Researcher: The target is a DUF559 domain-containing protein from Paenibacillus.

Target sequence: MSLFEKSYEVFLQQHYSSRKGERLRRLKEGHGHAEQLFIKHVWWKALGEFQYLHPEYEVKDFRDGTRYLDFAYIRQALKLAIEIDGYNTHSSQISRTQFSDQLIRQNHLVIDGWKILRFSYDDVKDRPRMCEQILLQFLGKYFGEHREGQGQVGELSVVEREICRLALSAEKPVTPRVLCELFRFGVKKSRRILHQMLEKNLLVAAGEGKQRIKCYRLHPAVAAWIVS

Starting minibinder sequence: MNQVELSEVIEELYRALKRVKEEAEARISSPELREEARRLMKKRFRGFVAYAQDNKGSRGAVLRRREQTRANLAAILAEHAARD

Backbone model:
């Protein structure tokens, strides 16, 4: 048996043994093929563990009922809802009411402080690497923003992400010249981008601080979530 | 250790990670074994980053852990190549 298969069996047994009644029935009935595919090909590849992950997680519905998320990842202040939408199973038609209820459900999760990632079954099946990268990017941004010493990290642009990856892999500190060469930026723009990334705590100044900053290295806190 | 020193130490391990990933691509024909090895290598790298941040007050401890992690990366490669 693979390491995944052994770990997954333990994960399921822990959740089976901790549940009774409706929560147990829901886990047995609701954790199906799509969810198993996600956990094998997306979650396991991204993290290699199941700590803090909850399958078929019970939450309150906005209409005083109960409903179940496909997965909840609850770690520190993070509450992440993960939904695998089985579009091709019953996808030919849904009522206008069912569609509206889905949107209202999602909005209430947002109001209740949940972060939300939704993946289609087709993407989990056919493009699992893309799903993995989205999951890793989300977790990296969230925990990078909440690590000690980091500044306010907003959305990383495509350019900022590529500069971070370059800085992580390069043998030498990154300079404005490197940006000029790789992105065809002018020198002024390259200096501005690097300085802005310094202010965002994505980079650290590699030279002495008395003069114009000439080169940069990746901030240590960023390395863990930018690694591919 | 200051932030620049931490970055340098982490980047050196990343270069080792990149090398063993390239070797895994070349030496392991099973896609499943390659993926498992890659995932474990990435997990070890992330563990080192967390350790280095938590122990930045002791350069010696960080450098020792880096070398231990480098050895672990090589072991993951060798074990998965042997299973192939």

Modeller: All the structures and binding outcomes discussed here are computed predictions, not measurements.

Researcher: Binder Q53, in helix 2, rests against target P220. What does Q53K do?

Modeller: The mutant is far less likely to bind, by the model, so the starting design remains our reference for comparison. No reliable placement emerges. A positive charge may be unwelcome beside the nonpolar proline ring.

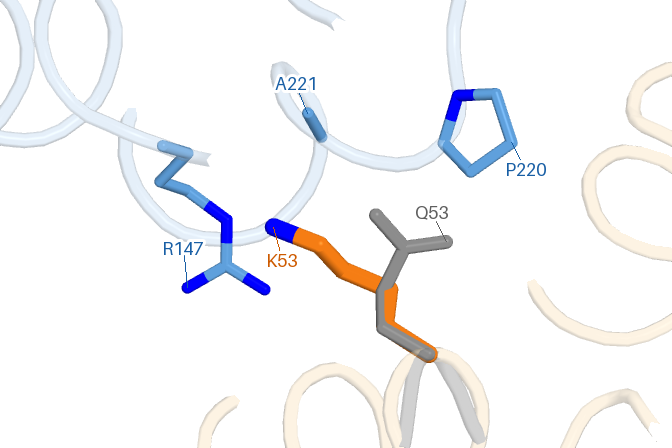
Q53K overlaid on the reference pose, with the old side chain gray, the new one orange, and target R147, P220 and A221 blue. Throughout, dashed lines are the polar contacts of just the one model drawn; the text goes by what most predictions agree on, which may be fewer bonds.

Researcher: In binder helix 1, S7 touches target R217 and hydrogen bonds to the backbone of target L218. How does S7A fare?

Modeller: It is about as likely to bind, by the model, and is not kept. Alanine cannot make the side-chain hydrogen bond, but it touches target R217 and P220, while binder Q3 loses contact with target V204. The hydroxyl appears dispensable.

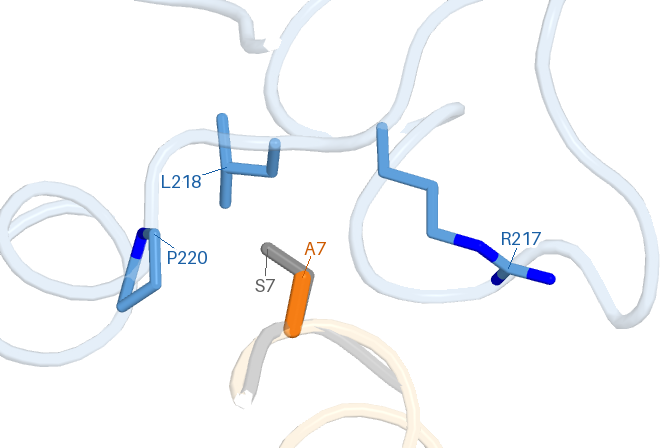
S7A in the mutant's pose, with target R217, L218 and P220.

Researcher: And S7R, replacing that same serine beside target R217 and L218?

Modeller: Binding becomes much less likely, by the model, so serine stays. The binder's position is now uncertain. A residue this close to the target's backbone probably has no room to grow into an arginine.

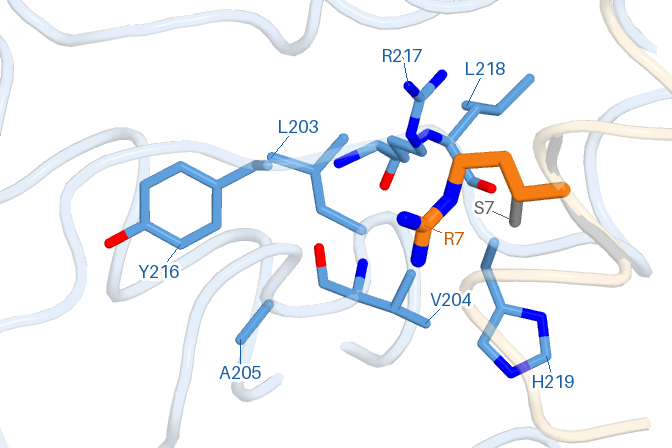
S7R overlaid on the reference pose, near target V204, R217, L218 and H219.

Researcher: Binder V49, in helix 2, lies against target A224. What about V49E?

Modeller: By the model, this mutant is far less likely to bind than the reference, and it is dropped. There is no dependable complex to inspect, but burying a carboxylate against an alanine would plausibly cost it water without supplying a charged partner.

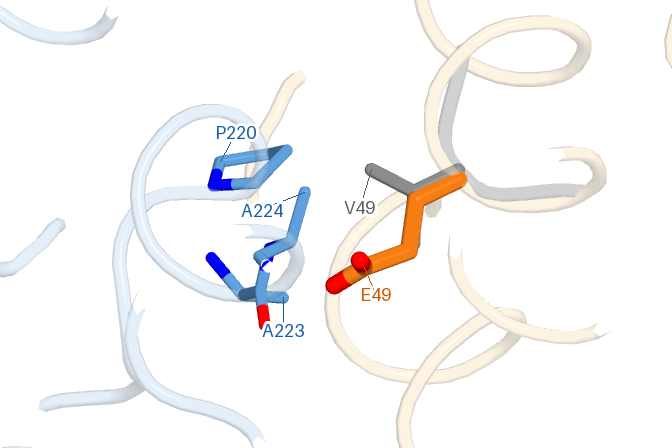
V49E overlaid on the reference pose, with target P220, A223 and A224.

Researcher: R38, also in binder helix 2, has no consistent contact with the target. What happens with R38M?

Modeller: The design is less likely to bind, by the model, and arginine is retained. The mutant cannot be placed with confidence, and the contacts do not explain the loss.

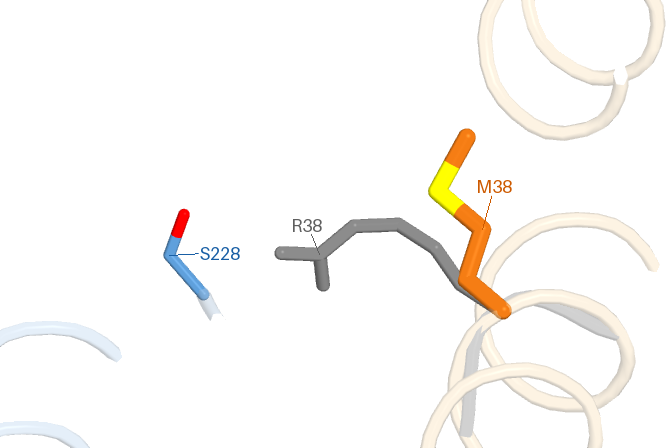
R38M overlaid on the reference pose, with target S228.

Researcher: Binder E35, a turn earlier on that helix, likewise lacks a regular target partner. How does E35Y compare?

Modeller: It is less likely to bind than the reference, by the model, so it is set aside. No clear binding arrangement appears. Trading a charge for an aromatic ring might affect the binder's own helix, but the contacts offer no explanation.

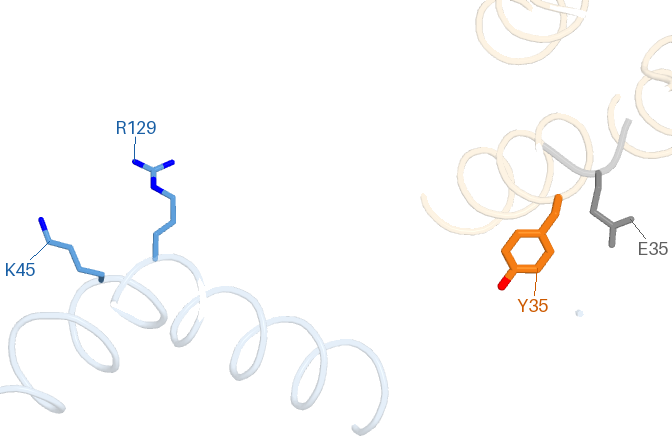
E35Y, with target K45 and R129.

Researcher: E8, in binder helix 1, leans on target R217 and forms a salt bridge with it. What does E8D give?

Modeller: A design less likely to bind, by the model, so glutamate stays. Its placement is unreliable. Aspartate keeps the charge but is one carbon shorter, which suggests that reach matters for pairing with this arginine.

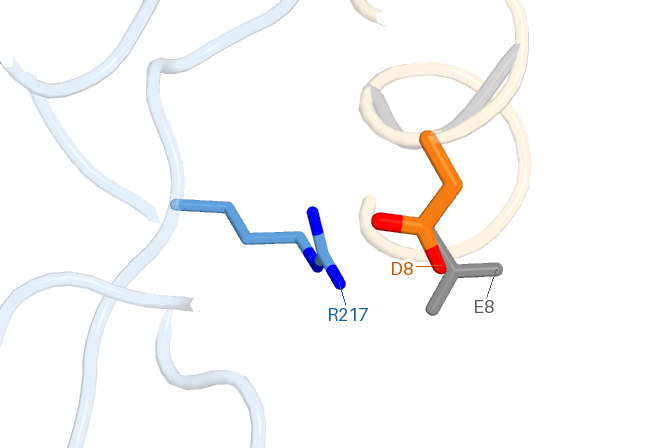
E8D overlaid on the reference pose, with target R217.

Researcher: Binder K42, in helix 2, touches target V227. How does K42Q do?

Modeller: By the model, binding is less likely, and the reference is unchanged. The mutant has no well-defined position on the target. Lysine may offer the valine its hydrocarbon stem, and glutamine has less nonpolar surface to give.

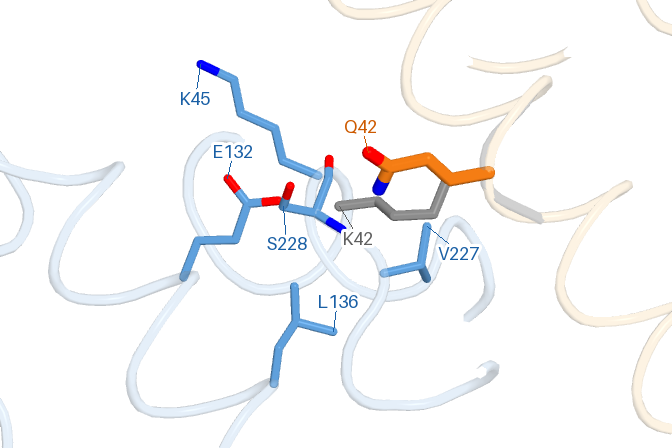
K42Q overlaid on the reference pose, with target K45, E132, L136, V227 and S228.

Researcher: Its neighbour, binder K43, only grazes target L47. What about K43G?

Modeller: This mutant is more likely to bind, by the model, and becomes the reference. Glycine itself just brushes target A46 and L47. Nearby, binder L40 now meets target W44, and binder R39 meets target R129, although that brings two positive charges together. Removing the long lysine may let helix 2 settle against this patch, despite glycine's usual cost to helix stability.

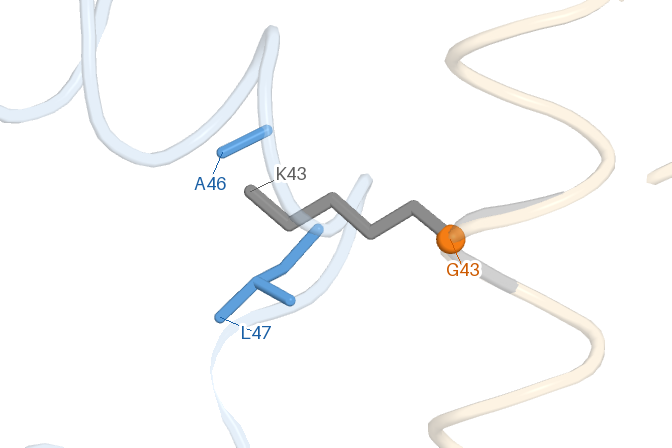
K43G in the mutant's pose, with target A46 and L47.

Researcher: Binder E11, in helix 1, contacts target L168 and makes a salt bridge with target R217. What does E11K do on the K43G background?

Modeller: The likelihood of binding is about unchanged, by the model, and the substitution is not adopted. Lysine still touches target L168 and hydrogen bonds to the backbone of target A170, but its charge sits near the positive R217. Binder R15 loses its own bond to that backbone, and binder V4 and S7 lose their packing against target A206 and R217, respectively. Gains and losses may cancel, and this salt bridge seems inessential.

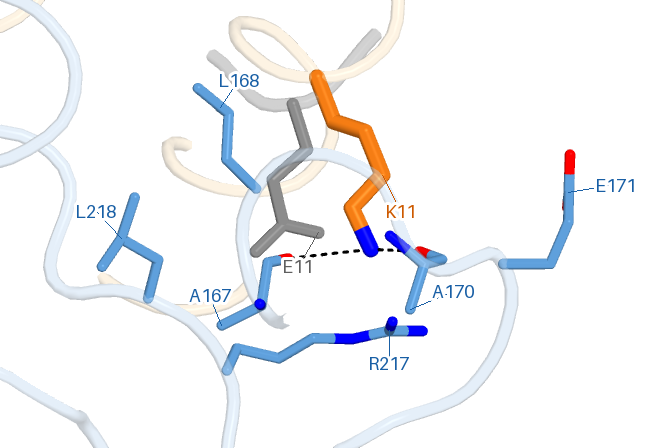
E11K, with target L168, A170 and R217.

Researcher: Y14, in binder helix 1, lies across target L168, S169 and V227. How does Y14I turn out?

Modeller: It is much less likely to bind, by the model, so tyrosine is kept. No trustworthy complex is predicted. The broad ring probably bridges two stretches of the target that a shorter, branched isoleucine cannot span.

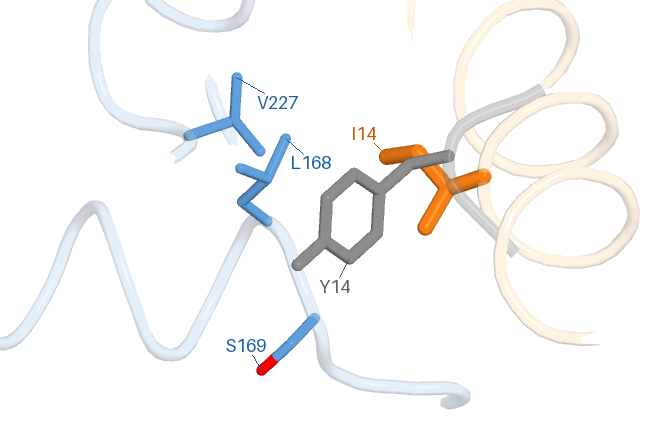
Y14I, with target L168, S169 and V227.

Researcher: The reference still has E11 against target L168 and R217. What happens with E11S?

Modeller: By the model, the mutant is far more likely to bind, making K43G/E11S the reference. Serine gives up the salt bridge and hydrogen bonds to the backbone of target L168. Binder S7 gains contact with target P220, and binder R15 with target S169. Meanwhile, binder Q3 leaves target V204, and binder R39 comes near the similarly charged target K45. A small polar residue may let helix 1 sit more snugly than either glutamate or lysine allows.

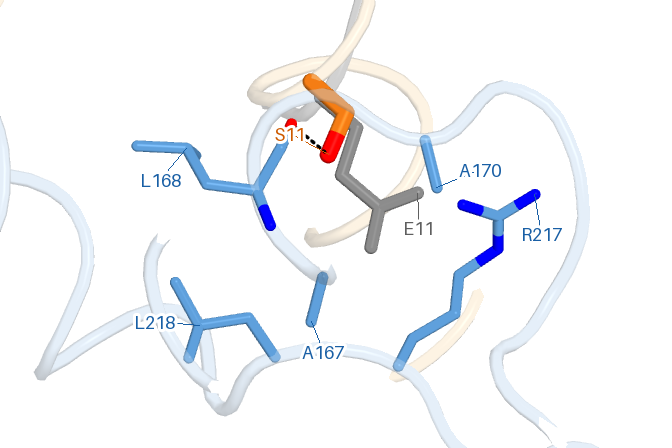
E11S, with target A167, L168, A170 and R217.

Researcher: Binder L17, in helix 1, makes only marginal contact with target V227. What is the effect of L17R?

Modeller: Binding is far less likely, by the model, and leucine stays. Arginine finds no lasting partner, and the binder shifts. Binder K21 loses its hydrogen bond to the backbone of target S228, and binder R39 moves away from target K45 and R129. The leucine may matter mainly for holding the binder's helices in place.

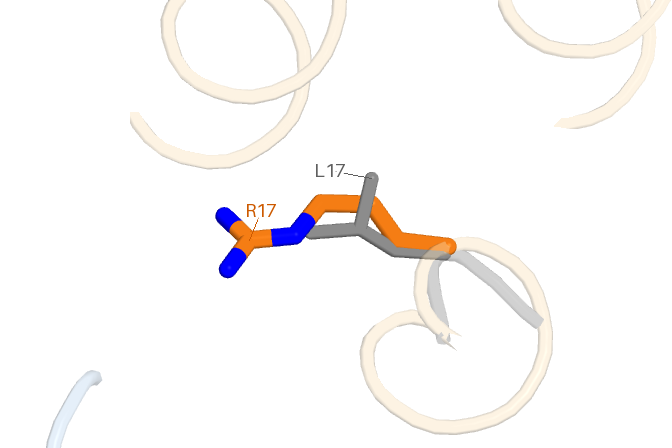
L17R in the mutant's pose, with no target residue close enough to be drawn.

Researcher: Binder S7 now touches target R217 and P220 and still bonds to the backbone of L218. What about S7M?

Modeller: That mutant is far less likely to bind, by the model, and is discarded. The binder docks differently, with methionine against target L136 and L139. Since alanine is tolerated while arginine and methionine are not, size looks like the constraint at the original site.

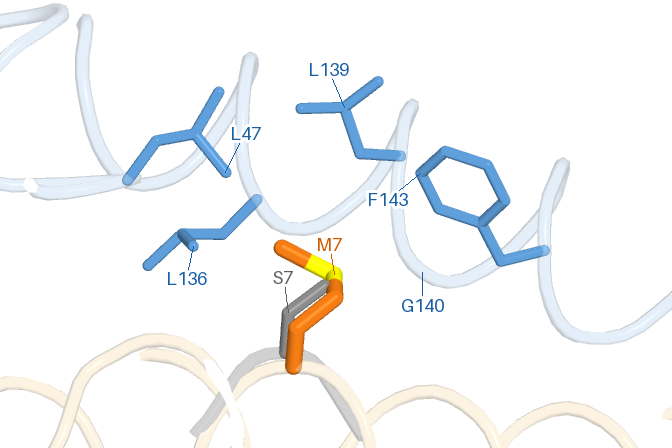
S7M in the mutant's pose, with target L47, L136, L139 and F143.

Researcher: In the current reference, binder V49 sits against target A223 and A224. How does V49W fare?

Modeller: By the model, it is much less likely to bind, so valine remains. The binder adopts another arrangement, where tryptophan contacts target N201, H219, A221, V222 and W225. The ring is probably too bulky for valine's place. Together with V49E, this points to a need for something compact and nonpolar.

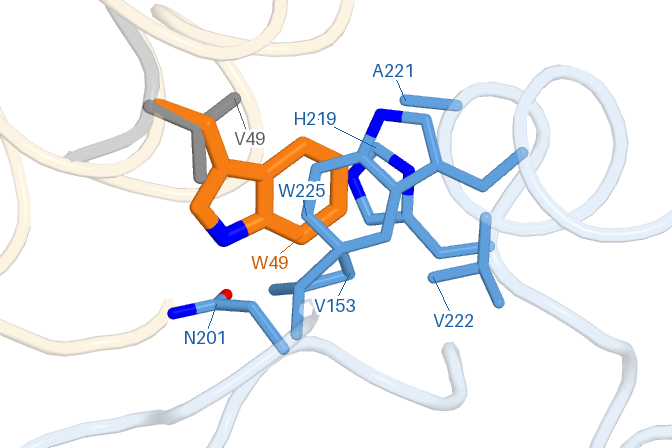
V49W in the mutant's pose, with target N201, H219, A221, V222 and W225.

Researcher: Binder K42 now contacts both V227 and S228 at the target's C-terminus. What does K42V do?

Modeller: It makes the design more likely to bind, by the model, and is carried forward. Valine keeps both contacts, while binder V49 loses its contact with target A223. A nonpolar side chain may suit target V227 better than lysine does. That also fits the setback with polar glutamine, though K42Q comes from an earlier background.

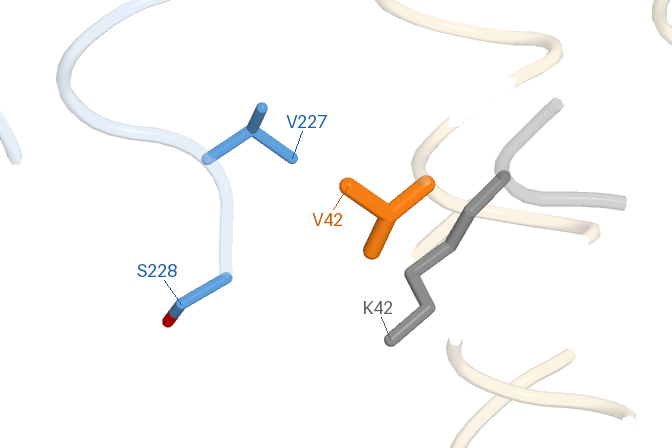
K42V, with target V227 and S228.

Researcher: Which design ranks best overall?

Modeller: K43G/E11S/K42V. It is far more likely to bind than the starting design, by the model, and its interface is predicted with confidence.

Final sequence: MNQVELSEVISELYRALKRVKEEAEARISSPELREEARRLMVGRFRGFVAYAQDNKGSRGAVLRRREQTRANLAAILAEHAARD

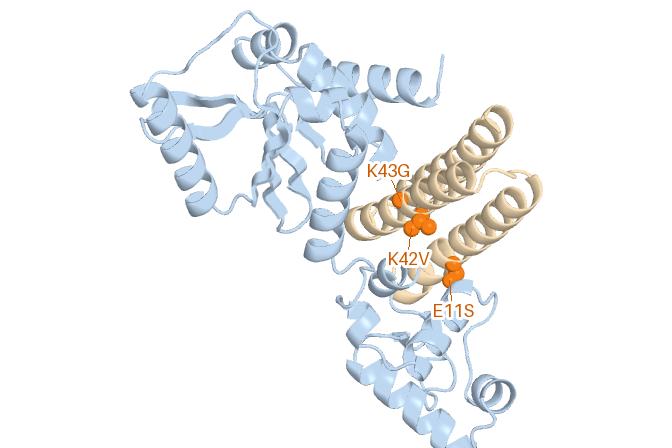
The whole final complex, with the target pale blue, the binder pale orange, and the K43G/E11S/K42V substitutions as orange spheres.

Researcher: What does this target want from a binder?

Modeller: The predictions favor two helices fitted closely against target residues 168 to 171 and 217 to 228, combining nonpolar packing with hydrogen bonds to the target's backbone. On binder helix 1, they favor serine or alanine at 7, a glutamate at 8 to reach target R217, a small polar serine at 11, and a broad tyrosine at 14. Binder R15 and K21 add backbone hydrogen bonds, though no mutant tests them.

On binder helix 2, they favor compact, nonpolar valines at 42 and 49, glycine over lysine at 43, and neutral glutamine at 53 beside target P220. Binder F45 and R46 also cover target V227, and the final complex pairs binder E36, R39 and helix 3's R65 with target K45, E132 and E49, respectively. These contributions are untested too.

The predictions argue against long side chains at binder position 7, an acid or a large ring at 49, lysine at 53, glutamine at 42, and shortening 8 or 14. They also favor leaving binder L17, E35 and R38 in place, since a residue with little or no target contact can still be costly to change.